Scientist: The target is a UspA family nucleotide-binding universal stress protein from Hyphomicrobiales.

Target sequence: MVSRILLPIDLDHIASWKKSVTTAIELTRLYDAELVVLSVFPQMEADFSQFPTHHLPAVEVFRREYLPEDIRSRAIYRSGTVARGIRAAINQEQIDLVVMASHNPNLGDYVMGSNAANVVLHSPCSVLVVR

Starting binder: SIEEAEEMLRELYKRLAKALNADDDDDDENKPVLELAVKQGGFIYVLMLNKKGEIKIKKYPPSDLAQ

Co-folded model of the target and the binder:
Amino acid sequence: MVSRILLPIDLDHIASWKKSVTTAIELTRLYDAELVVLSVFPQMEADFSQFPTHHLPAVEVFRREYLPEDIRSRAIYRSGTVARGIRAAINQEQIDLVVMASHNPNLGDYVMGSNAANVVLHSPCSVLVVR
Amino acid sequence: SIEEAEEMLRELYKRLAKALNADDDDDDENKPVLELAVKQGGFIYVLMLNKKGEIKIKKYPPSDLAQ
């Protein structure tokens, strides 16, 4: 039973994540779940002049613009590495399933991206990779 | 469970086959379009759905994908 789905997105490359967004929407409808949209802000790449509160409005704009009104959704953000932010969200939001895109066809490896593998190894949560 | 994971992938394929196969310039029908990792019985199972709707399952040693 899937109750809460996490959708990590890269707000700078939204077009590259269309399949994962579509897949997450359909899963949310199928299970009558809640879709939690996550943006992870890289802490080590951030300037001290950048404030985390600027990222929350952007992910909310994404949610309102790209997600249908008929599904239950909300937006959150975390700082740190992508994998660490996802793991934190899984624990804090009680996520059952993570839906991720993978754009790394690196050398024909189709099993898992490094972020997805990290989440699987360190979380009880199921992970769906959309290619 | 594994059965629930397969059911999820088949339902997704039924609903999304057109979208999953659209915008794909790669003609390799055996390339996975969806990969679902689930934990069961201390093992990690990765179910891979390709463009043809076929599912392959790989089983990994308990608690470790890094090997």
């Amino acid at each position: 039973m899937v109750s809460r789905i996490l959708l990590p997105i890269d707000l700078d490359h939204i077009a590259s994540w269309k399949k994962s967004v579509t897949t997450a929407i359909e899963l949310t409808r199928l299970y009558d779940a809640e879709l939690v949209v996550l943006s992870v802000f890289p802490q080590m790449e951030a300037d001290f002049s950048q404030f985390p509160t600027h990222h929350l409005p952007a992910v909310e704009v994404f949610r309102r613009e790209y997600l249908p009104e008929d599904i239950r959704s909300r937006a959150i953000y975390r700082s740190g590495t992508v994998a660490r932010g996802i793991r934190a969200a899984i624990n804090q939001e009680q996520i059952d399933l993570v839906v991720m895109a993978s754009h790394n066809p690196n050398l024909g490896d189709y099993v898992m991206g490094s972020n997805a593998a990290n989440v699987v190894l360190h979380s009880p949560c199921s992970v769906l990779v959309v290619r | 469970s594994i059965e629930e994971a397969e059911e999820m992938l088949r339902e997704l394929y039924k609903r999304l086959a057109k979208a999953l196969n659209a915008d794909d310039d790669d003609d390799d029908e055996n390339k996975p379009v969806l990969e679902l990792a689930v934990k069961q019985g201390g093992f990690i199972y990765v179910l891979m759905l390709n463009k043809k709707g076929e599912i392959k399952i790989k089983k990994y040693p308990p608690s470790d994908l890094a090997q």

Colleague: All structures and binding effects here are computed predictions, not measurements.

Scientist: Is binding better after changing binder leucine 20 to histidine and lysine 39 to glutamate?

Colleague: No, it's predicted to be worse. Position 20 loses its backbone hydrogen bond to target Lys19. Lys39 hydrogen-bonds to the backbone of target Val120 and Ser123, and glutamate probably fails there because it cannot donate to carbonyls. The starting binder remains the template.

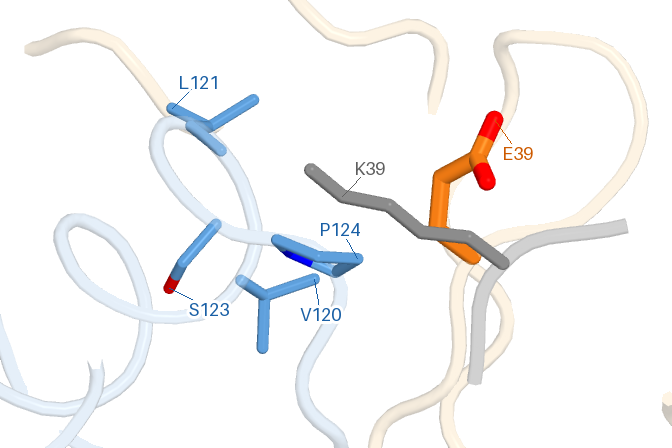
Binder lysine 39 to glutamate near target Val120 and Ser123, with the old side chain gray, the new orange and the target blue. These views use one predicted model apiece and draw its polar contacts as dashes; the text goes by what most predictions agree on, which may be fewer bonds.

Scientist: Glutamate 35 to leucine and leucine 65 to phenylalanine: is binding up, down or flat?

Colleague: Up, in the prediction, so both edits stay. Leu35 gives up a salt bridge with target Arg131 but still packs against it, and trades target Val111 for Met112. Phe65 covers target Ala117, Val120 and Leu121, as leucine does. Either edit may bury more nonpolar surface.

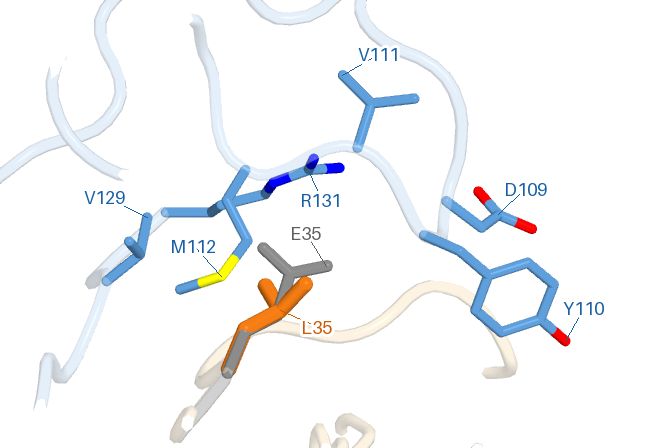
Binder glutamate 35 to leucine near target Val111, Met112 and Arg131.

Scientist: Is a variant with leucine 16 to glycine, leucine 35 to methionine, leucine 36 to alanine and isoleucine 44 to threonine worse than the template?

Colleague: Yes, far worse as modeled. Position 16 lets go of target Thr23 and Glu26, while positions 36 and 44 only graze target Leu128 and Val120, respectively. The smaller side chains probably leave gaps.

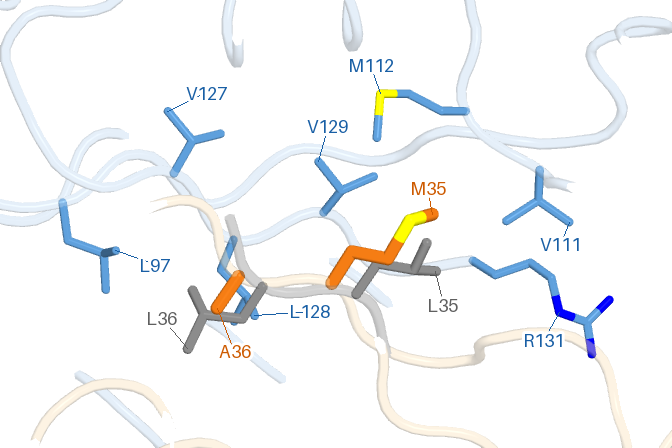
Binder leucine 35 to methionine and leucine 36 to alanine near target Leu128 and Val129.

Scientist: Does binding improve with alanine 19 to glutamate, proline 32 to valine and valine 33 to isoleucine?

Colleague: Yes, it's predicted to, and this becomes the template. The edited residues keep their partners, target Lys19, Asp109 and Arg131, so the cause is unclear. Elsewhere, binder Arg15, Leu35 and Lys39 add contacts with target Glu26, Val129 and Leu121, respectively.

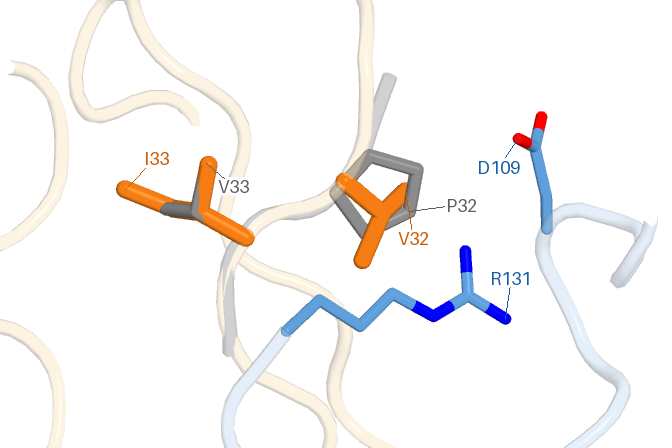
Binder proline 32 to valine and valine 33 to isoleucine near target Asp109 and Arg131.

Scientist: Up, down or flat for glutamate 4 to aspartate, leucine 12 to phenylalanine and phenylalanine 65 to glutamine?

Colleague: Sharply down, by prediction. Polar Gln65 leaves its hydrophobic patch for target His122. Phe12 reaches target Leu30 and Leu128 and may crowd binder Met8, which loses target Leu27, Tyr31 and Leu97.

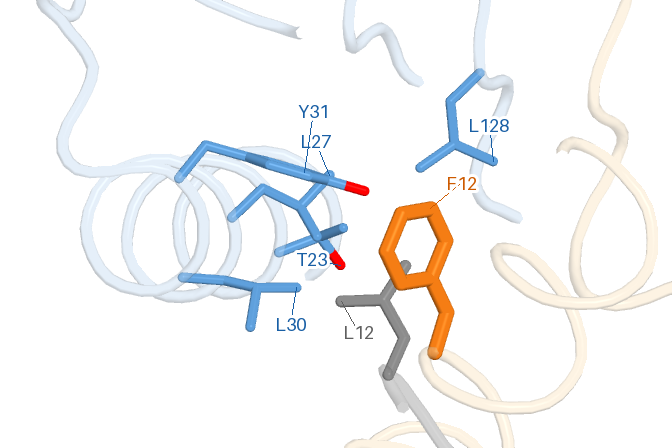
Binder leucine 12 to phenylalanine near target Leu27, Leu30 and Leu128.

Scientist: Is binding worse with methionine 8 to tyrosine, lysine 39 to leucine and tyrosine 60 to alanine?

Colleague: Yes, it's expected to be much worse. Tyr8 holds only target Tyr31, perhaps fitting less well than flexible methionine. Leu39 cannot make lysine's hydrogen bonds, and Ala60 loses target Tyr110.

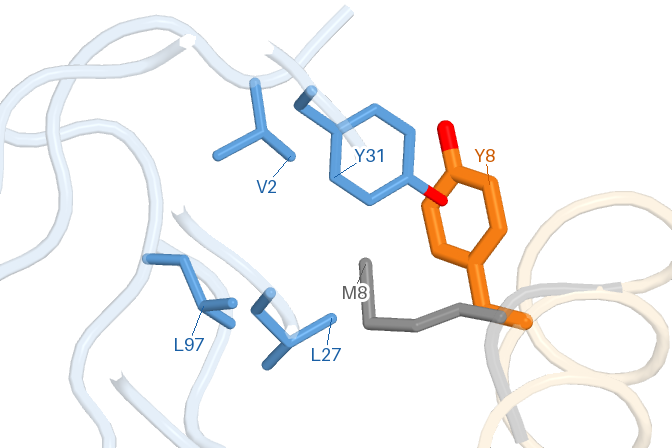
Binder methionine 8 to tyrosine near target Leu27, Tyr31 and Leu97.

Scientist: Is it better after glutamate 11 to threonine and isoleucine 57 to threonine?

Colleague: Not better; predicted binding is about unchanged, and the template stands. Either residue at 11 rests against target Leu30, and position 57 has no lasting target contact.

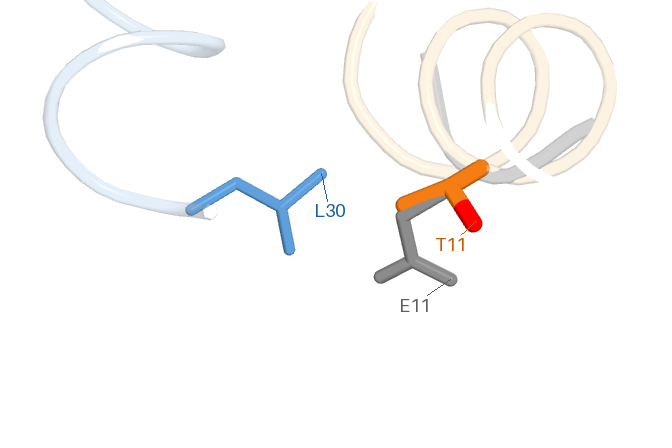
Binder glutamate 11 to threonine beside target Leu30.

Scientist: Which way does it go with those same edits plus glutamate 4 to alanine and glutamate 7 to arginine?

Colleague: Up, as computed, and all four enter the template. Comparison with the previous step points to the added pair, though neither new residue steadily touches the target. Binder Leu12 gains contact with target Glu26; a less negative helix may suit that acidic neighbor.

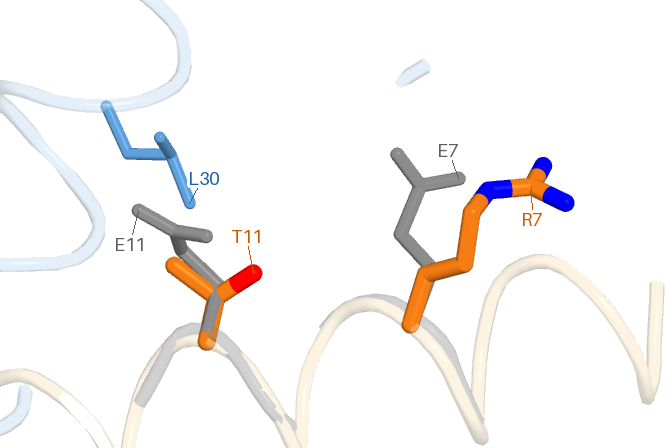
Binder glutamate 11 to threonine and glutamate 7 to arginine, with target Leu30.

Scientist: Do leucine 9 to valine, leucine 34 to aspartate, leucine 36 to proline and lysine 39 to methionine make it worse?

Colleague: Yes, far worse in the prediction, with no reliable placement of the binder to read contacts from. Plausibly, aspartate puts charge against target Leu128 and Val130, proline distorts the pairing strand, and methionine forfeits lysine's hydrogen bonds.

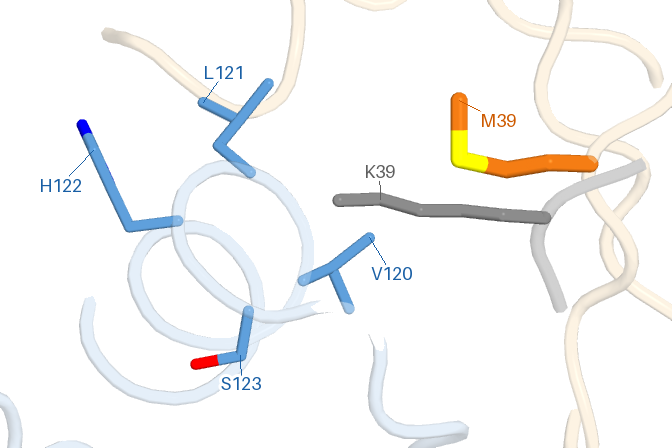
Binder lysine 39 to methionine, overlaid on the template's pose near target Val120 and Ser123.

Scientist: Is binding better with arginine 15 to valine, leucine 16 to phenylalanine, glutamate 19 to aspartate and leucine 36 to histidine?

Colleague: No, it's modeled as much worse. The salt bridge from Arg15 to target Glu26 disappears, while Phe16 keeps leucine's partners. His36 hydrogen-bonds to target Ser126 but may be too polar beside target Leu128, which binder Leu34 no longer contacts.

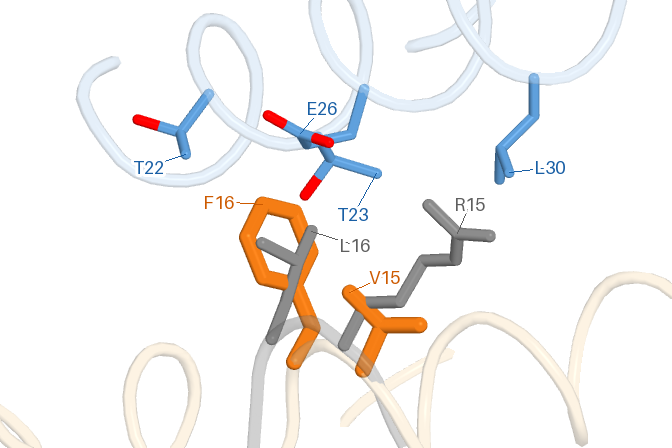
Binder arginine 15 to valine and leucine 16 to phenylalanine near target Thr23 and Glu26.

Scientist: Valine 38 to isoleucine and lysine 58 to arginine: up, down or flat?

Colleague: Flat, by prediction, so neither is kept. Position 38 still just brushes target Ser126, and Arg58 leans on target Tyr110 without evident benefit.

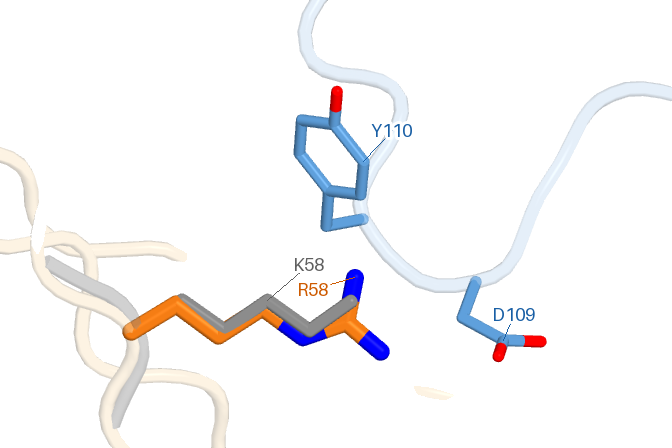
Binder lysine 58 to arginine near target Asp109 and Tyr110.

Scientist: Is aspartate 25 to glutamate with lysine 58 to arginine worse than the template?

Colleague: No, their predictions are comparable, and the template stays. Neither loop position 25 nor, this time, Arg58 engages the target steadily.

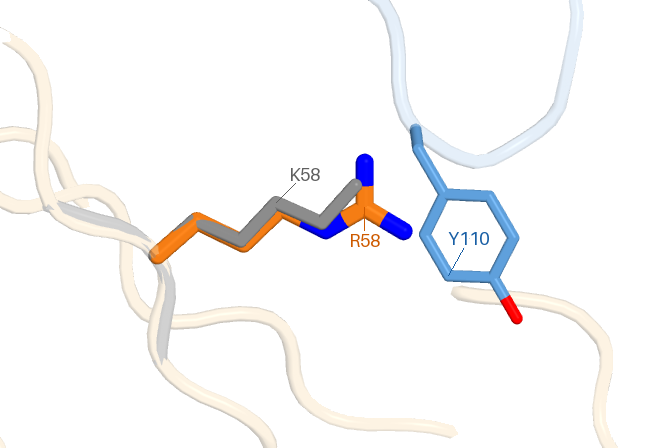
Binder lysine 58 to arginine, with target Tyr110.

Scientist: Do leucine 12 to isoleucine, valine 32 to phenylalanine, leucine 36 to lysine and alanine 37 to arginine improve binding?

Colleague: No, predicted binding is far worse. Arg37 adds hydrogen bonds to the target backbone, but the binder shifts, Lys36 abandons target Leu128 and binder Thr11 loses target Leu30. Long, charged side chains seem ill suited to this nonpolar stretch.

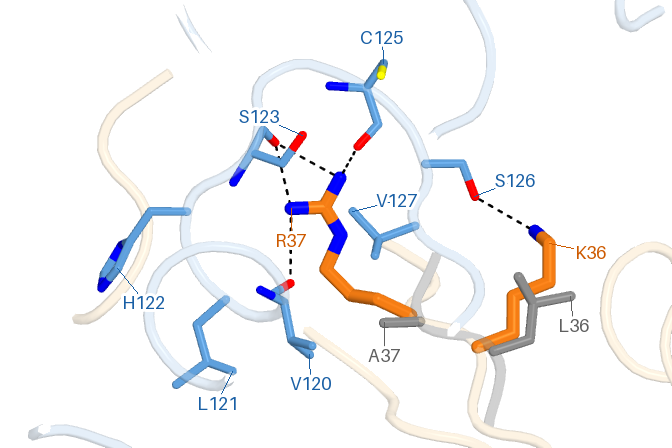
Binder leucine 36 to lysine and alanine 37 to arginine near target Val120, Ser123 and Ser126.

Scientist: Where does binding go with alanine 22 to aspartate, leucine 35 to methionine, alanine 37 to serine and phenylalanine 65 to leucine?

Colleague: Down, as modeled. Asp22 loses a backbone hydrogen bond to target Lys19, and Met35 turns toward target Pro105 and Leu107. Ser37 and Leu65 both release target Met112 and Val120, probably exposing hydrophobic surface.

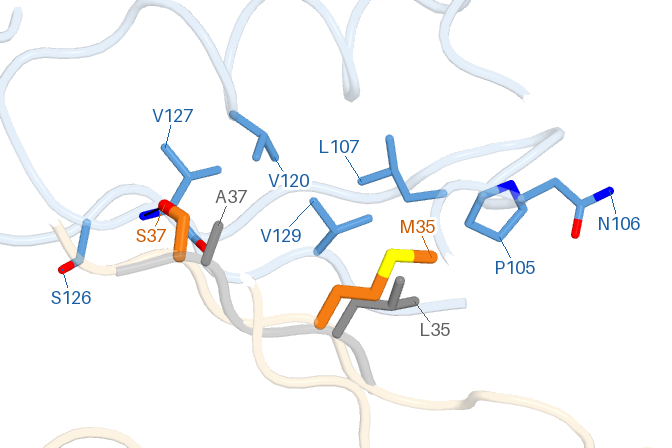
Binder leucine 35 to methionine and alanine 37 to serine near target Pro105, Leu107 and Val127.

Scientist: Are leucine 35 to methionine and alanine 37 to serine, now with proline 62 to glycine, worse than the template?

Colleague: Yes, predicted worse. Met35 loses target Tyr110 and Arg131, and Ser37 again swaps packing for hydrogen bonds. Both steps cast suspicion on this pair, though neither isolates it.

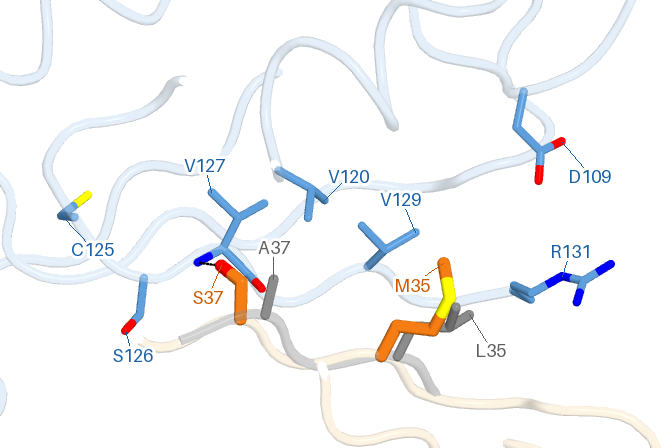
Binder leucine 35 to methionine and alanine 37 to serine near target Ser126, Val127 and Val129.

Scientist: Is binding better after alanine 17 to glycine and lysine 58 to arginine?

Colleague: No, it's computed to be about the same, so neither is kept. Position 17 has no stable target partner, and Arg58 meeting target Tyr110 again seems to add little.

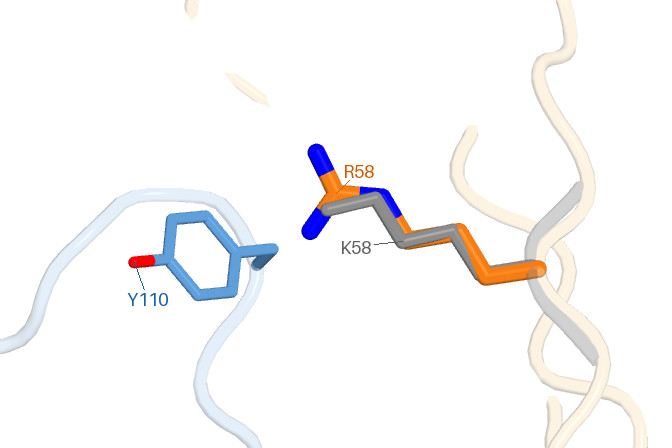
Binder lysine 58 to arginine beside target Tyr110.

Scientist: Which design is best overall?

Colleague: The template carrying Ala4, Arg7, Thr11, Glu19, Val32, Ile33, Leu35, Thr57 and Phe65. It is predicted to bind far better than the start, with a confidently modeled interface.

Final binder: SIEAAERMLRTLYKRLAKELNADDDDDDENKVILLLAVKQGGFIYVLMLNKKGEIKTKKYPPSDFAQ

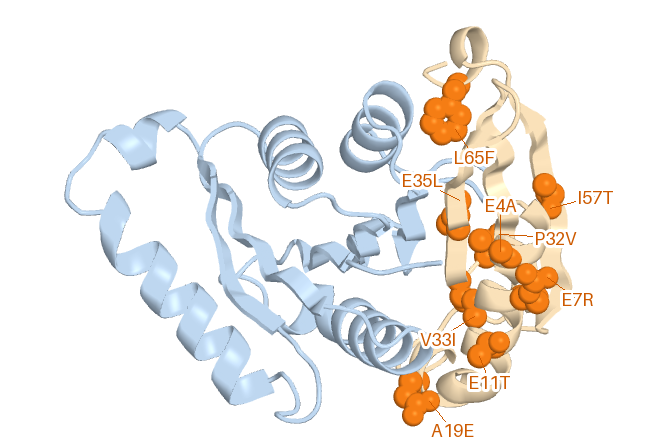
The final complex, with the target pale blue, the binder pale orange and side chains that differ from the start as orange spheres.

Scientist: What does this target want from a binder?

Colleague: The predictions favor a strand whose positions 33, 35 and 37 pair with the backbone of target Arg131, Val129 and Val127, with leucines at 34 through 36 and a small alanine at 37. Around target Val120, they favor a hydrogen-bond donor, binder Lys39, and hydrophobic Ile44 and Phe65. On the binder's helix, they favor aliphatic Met8, Leu12 and Leu16 against the target helix bearing Thr23 and Leu27, Arg15 opposite target Glu26, and perhaps less negative charge near the N-terminus.

They disfavor variants that put charge or proline in the strand's middle, shrink the hydrophobic anchors or trade packing for polar contacts. Because edits come in groups, each single-position preference remains an inference.